A leucine near the end of the target's last helix sat among side chains drawn from across the starting binder. The target was a Pseudomonas transcriptional regulator containing an XRE-family HTH domain, and the binder was an 81-residue, three-helix minibinder. Every structure and binding effect here was computed rather than measured.

Target sequence: MHIMTKRLNPQTAQWLGNRIREERISRGFTLVELGSECGVHHSQLSRIEQGKSALVSKKIENICTFLQIVPYKQNNETSEPLLSRVERLIVSSQISARAIESLVTVLEELTYG

Starting binder: NPDDAGLTPEEKDLKRRHSRADMRRILRSMASADADFREGIAQRREAGETALAADLAELYAVALQVMEKNGGFFERELAKQ

Folding the sequences together gives this model.
């Protein structure tokens, strides 16, 4: 069995990078300031935000912890798109669909008003 | 606004975008979401659908973080009169 550094698929890397950038800007941090808080050089942070760094690393974990971002990556080594996982849950049962709909409603009201 | 002292930029945005009535409605929606997740996870486990239950529980952990953070803020704002 090979032990390899894990990589995010491109869609997941782009989603996470966008989420990091949005949260950084909303909190008023520059790349340098956030990098200093998380122990990550600002040039690497810029690449992470652009989705150009696909490696799963302690540094990405530190950034997400500081910004209170919950990455959807689990113990799963292959990052399946979130929408596919959600669709599978929705079709699995009525109560699972209702739970997810309730969560989406909350998120929409928090985001859009 | 002097009531904004000590709020993060995200908290200021939430306060600006939501009336007190909105905050109460969203808190009720959060309680409904919590109940639905708990029931869904329990039903999947009772049915022996362990993988589906684990996936739903993972989403619930995310939902809890969102609800605890934002719901806690709304509760504090509503308490201010």

That leucine, Leu110, met the binder's His18, Met30, Asn70 and Phe74. The site continued along the target's Val106, Leu103, Ile100, Ala99 and Leu89, bordered by salt bridges to its Arg85, Arg98 and Glu109. Each round mutated the parent sequence, meaning the best binder so far.

## Round 1: R44Y/E58D

Predicted binding improved with R44Y/E58D. The binder's Arg44 had hydrogen-bonded to target Ser93; tyrosine kept that bond, added one to Ser96 and packed against Ser93 and Ile95 as the pose shifted. Asp58 preserved the salt bridge to target Arg85. The ring's extra contacts may have helped, though the mutations were not separated. Both were carried forward.

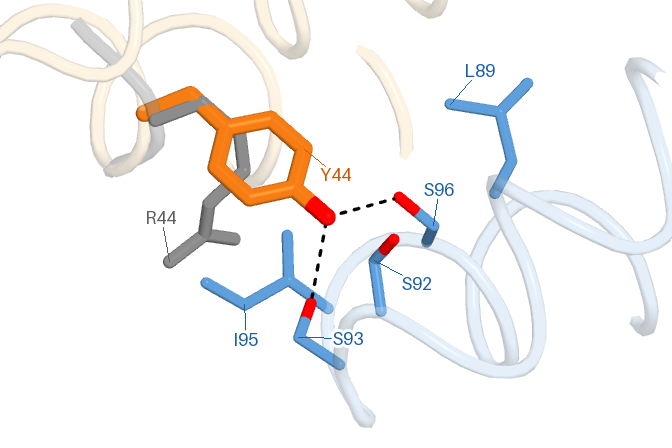
R44Y, with the old side chain gray, the new one orange, and target Leu89, Ser92, Ser93, Ile95 and Ser96 blue. Throughout, dashed lines are the polar contacts of just the one model drawn; the text follows the consensus of the predictions, so the two can differ.

## Round 2: G40L

G40L was predicted to bind far more weakly. The binder's Gly40 had only grazed target Ile95, and with leucine no reliable complex emerged. The helices probably approached too closely there to admit a large side chain.

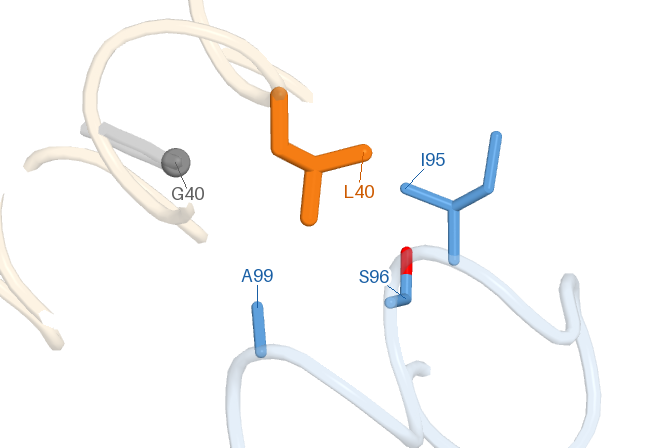
G40L beside target Ile95, Ser96 and Ala99.

## Round 3: G40M/D58E

With G40M/D58E, predicted affinity decreased sharply, and the binder could not be placed with confidence. Glutamate at 58 had already paired with target Arg85 in the starting design, so suspicion fell on methionine, another bulky replacement for Gly40.

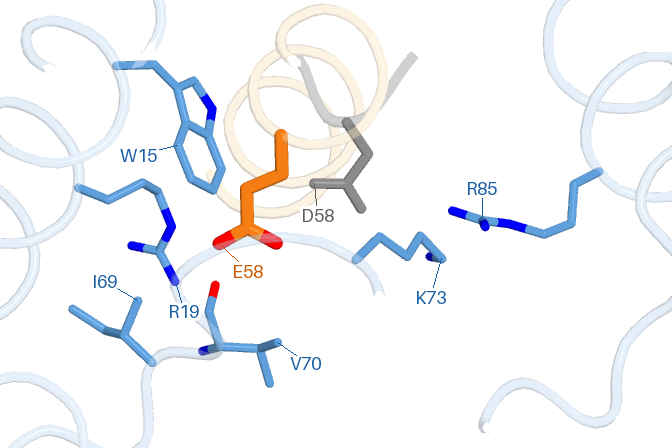
D58E with target residues including Trp15, Arg19, Lys73 and Arg85.

## Round 4: D36A/L56V

D36A/L56V was predicted to be very harmful, leaving no trustworthy binding mode. The binder's Asp36 had formed a salt bridge with target Arg98 and a hydrogen bond to Ser102, neither possible for an alanine side chain. Leu56 had brushed target Leu89, Ser96 and Ala99. Either mutation could have been responsible.

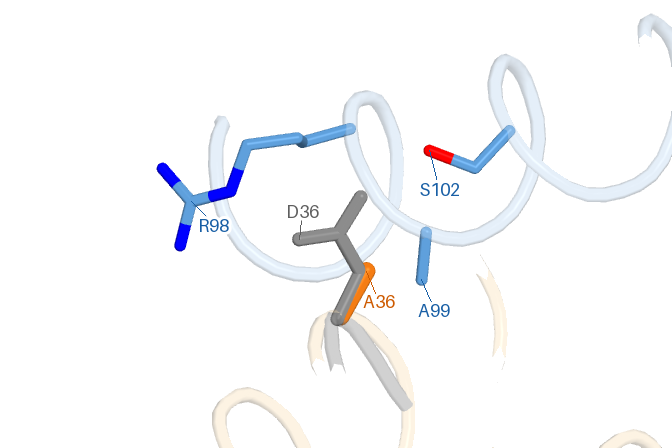
D36A facing target Arg98, Ala99 and Ser102.

## Round 5: Y44F/D58E

Y44F/D58E left predicted binding essentially unchanged, so the parent sequence stayed. In a shifted pose, Phe44 lost the hydrogen bonds to target Ser93 and Ser96 but lay against both and Ser92, while binder Gln43 gained a bond to Ser93. Glu58 still paired with target Arg85. The tyrosine hydroxyl appeared dispensable here.

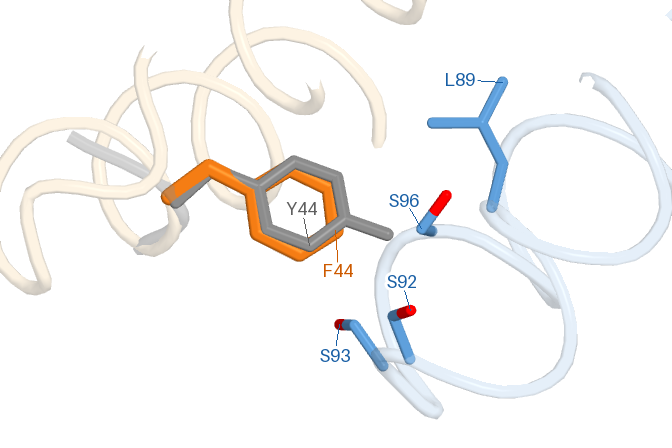
Y44F among target Leu89, Ser92, Ser93 and Ser96.

## Round 6: A51E

A51E was predicted to be harmless, without earning a place in the parent sequence. Neither residue at this spot on the binder's third helix made lasting contact with the target, so the new charge probably faced solvent.

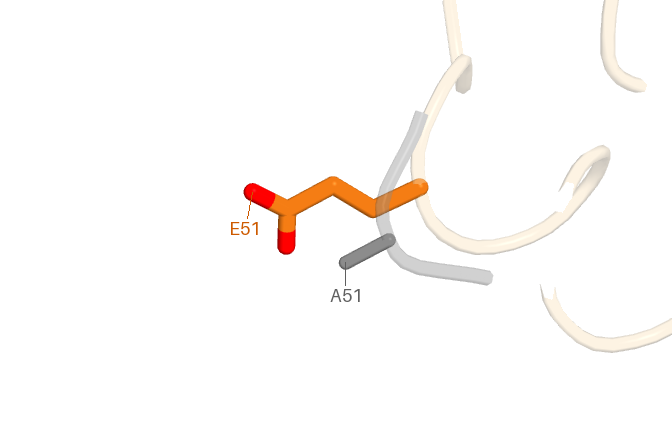
A51E, with no target residue near enough to be drawn.

## Round 7: F74M

Predicted affinity held about level with F74M, which was not kept. Phe74, late in the binder's third helix, had rested on target Leu110, which methionine scarcely reached. Binder His18 meanwhile gained contact with target Gly113. An aromatic ring seemed optional at this edge.

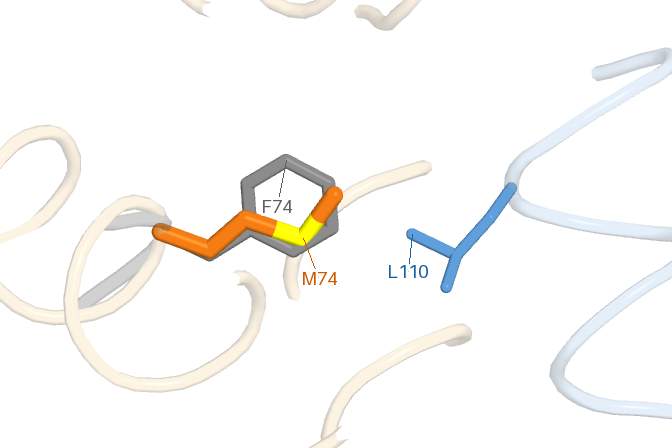
F74M next to target Leu110.

## Round 8: A33G

A33G was predicted to bind far more tightly and entered the parent sequence. Ala33, in the binder's second helix, had pressed on target Ser102, whereas glycine only skimmed it and Ala99. Elsewhere, binder His18, Tyr44 and Val66 gained contacts while Arg17, Ile26 and Ser29 lost some. Removing a methyl group may have let the helices settle together, but the contacts alone did not explain so large a gain.

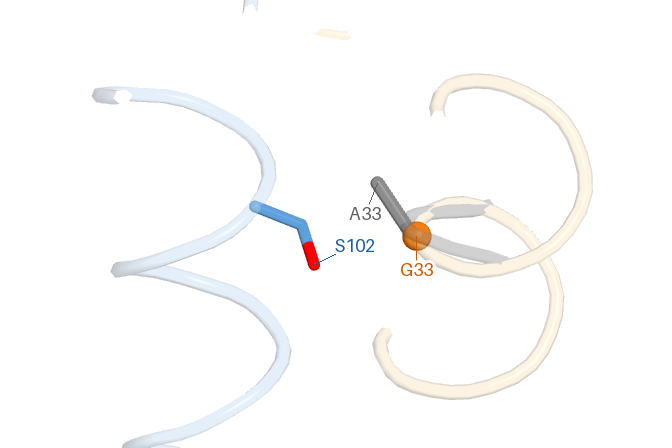
A33G opposite target Ser102.

## Round 9: Y44K/Q65D

Y44K/Q65D greatly reduced predicted binding, and no convincing complex formed. Tyr44 had covered target Leu89, Ser92, Ser93 and Ser96, while binder Gln65 had no stable partner. Losing the ring was a plausible cause, although aspartate could also have unsettled the third helix.

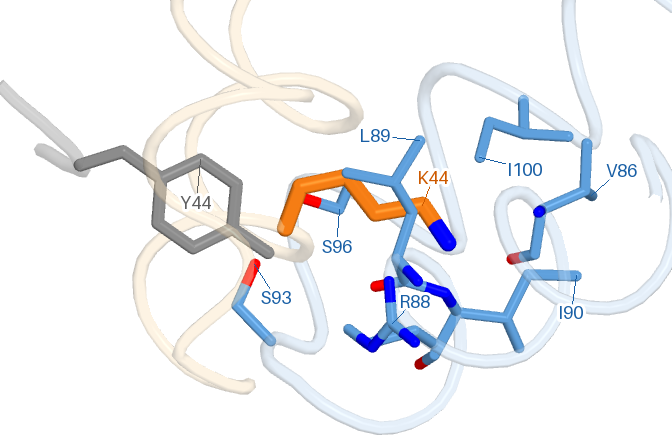
Y44K with target residues including Arg88, Leu89, Ser93 and Ser96.

## Round 10: F37A

The F37A variant was predicted to bind much worse. The binder's Phe37 had packed against target Ala99 and Leu103, but alanine hardly reached Ala99. The pose shifted, bringing binder Tyr60 onto Leu103, which apparently could not replace a large hydrophobic group in the middle of the interface.

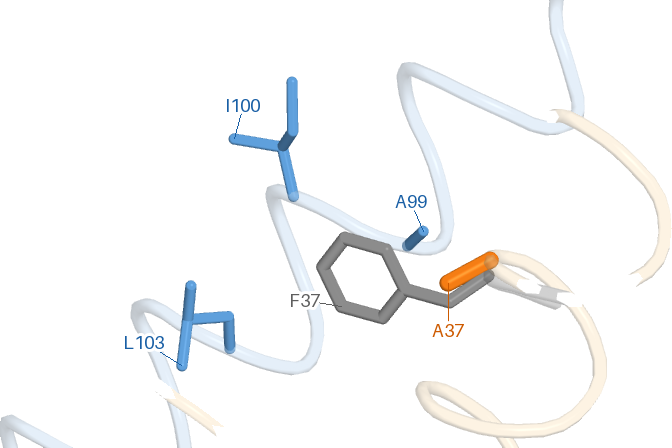
F37A alongside target Ala99, Ile100 and Leu103.

## Round 11: S29I

Predicted affinity increased with S29I, and the mutation was carried forward. Serine had made glancing contact with target Val106; isoleucine packed against both Val106 and Ser102. Binder Ile26 also reached Val106, though Val66 left target Leu107. The branched, nonpolar side chain likely covered the valine better than a small polar one.

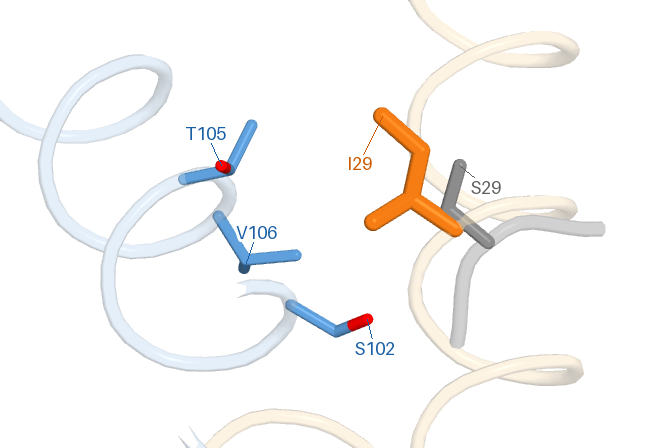
S29I near target Ser102, Thr105 and Val106.

## Round 12: D58E/Q65E

D58E/Q65E made little difference to predicted binding and was set aside. Either acid at binder position 58 paired with target Arg85, suggesting that length mattered little. Gln65 had lightly touched target Gln14 and Asn18, while glutamate found no regular partner.

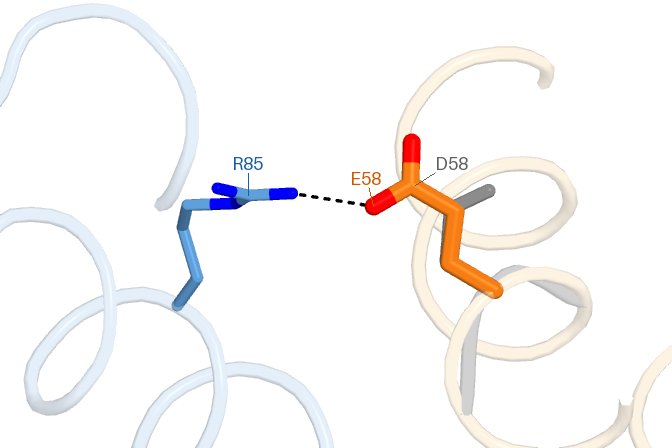
D58E and target Arg85.

## Round 13: Y60R

Y60R was predicted to bind about as well as the parent sequence, which stood. Neither side chain at this third-helix position engaged the target consistently, which may be why such different chemistry was tolerated.

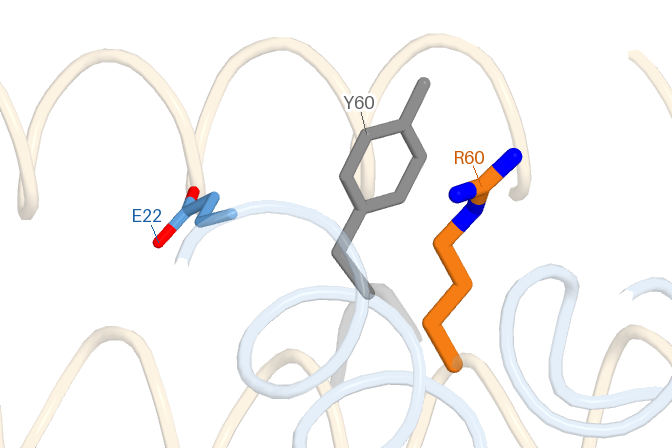
Y60R shown with target Glu22.

## Round 14: Q43M

Predicted binding was effectively unchanged by Q43M, and it was not retained. Methionine packed against target Ile95, which glutamine had only brushed, and contacts from binder Tyr44 and Leu52 rearranged nearby. The added hydrophobic contact brought no evident benefit.

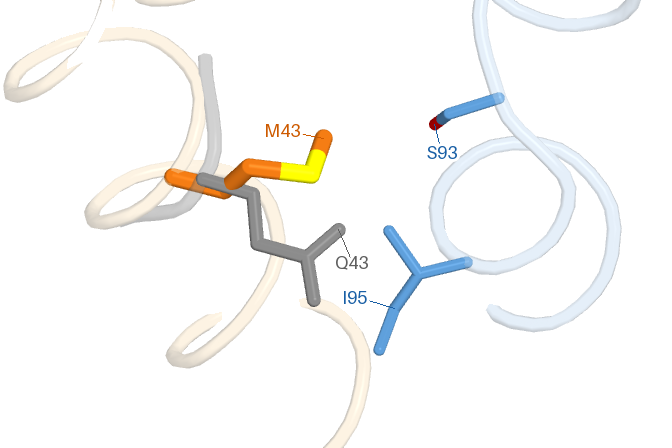
Q43M beside target Ser93 and Ile95.

## Round 15: L59R

L59R caused a steep decrease in predicted affinity. Leu59, on the binder's third helix, had sat against target Ile100, and the arginine variant had no dependable placement. Burying a long, charged side chain on this nonpolar surface was probably too costly.

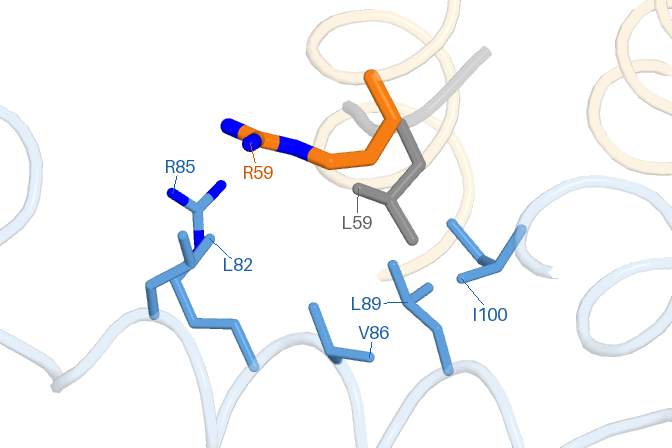
L59R amid target Leu82, Arg85, Val86, Leu89 and Ile100.

## Round 16: R25L

R25L was predicted to be neutral and was not adopted. Leucine gave up the salt bridge between binder Arg25 and target Glu109, while binder Arg17 gained a hydrogen bond to that glutamate's backbone. The new bond may have compensated, or the bridge may have been worth little.

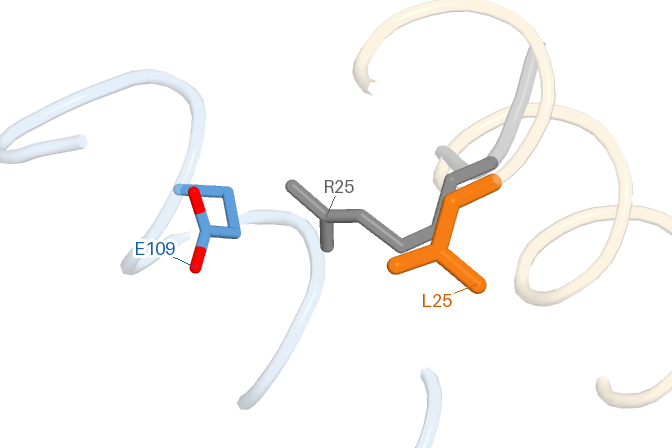
R25L with target Glu109.

## Round 17: A61Q

With A61Q, predicted affinity stayed about the same, and the parent sequence remained. The binder's Ala61 had touched target Asn18 and made a backbone hydrogen bond to it. Glutamine maintained neither contact, suggesting that both were peripheral.

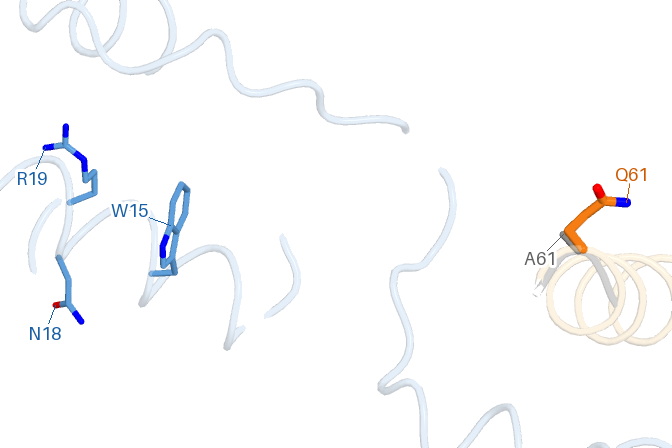
A61Q near target Trp15, Asn18 and Arg19.

## The resulting binder

The best design carried S29I/A33G/R44Y/E58D and was predicted to bind far better than the starting one.

Final binder: NPDDAGLTPEEKDLKRRHSRADMRRILRIMASGDADFREGIAQYREAGETALAADLADLYAVALQVMEKNGGFFERELAKQ

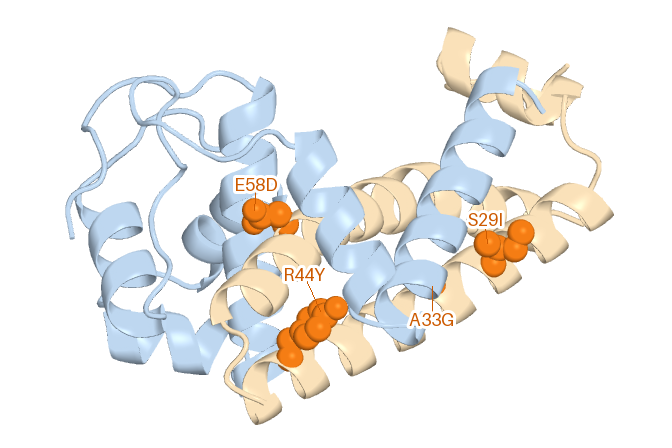
The final complex, with the target pale blue, the binder pale orange and side chains that differ from the start as orange spheres.

The predictions favored a binder that laid nonpolar side chains along the target's helical face: a large one, Phe37, against Ala99 and Leu103, Leu59 against Ile100, and Ile29 against Ser102 and Val106. Between these, they favored glycine at binder positions 33 and 40, where space appeared tight.

Paired mutations pointed less firmly to an aromatic ring at binder position 44, over target Ser93 and Ser96, and to keeping Asp36, opposite target Arg98, together with Leu56. Either acid served at position 58 beside target Arg85. Binder positions 25, 43, 51, 60, 61 and 74 tolerated the replacements tried. The changes to avoid, by these predictions, were bulk at 40, a small residue at 37 and a positive charge at 59, along with the pairs D36A/L56V and Y44K/Q65D.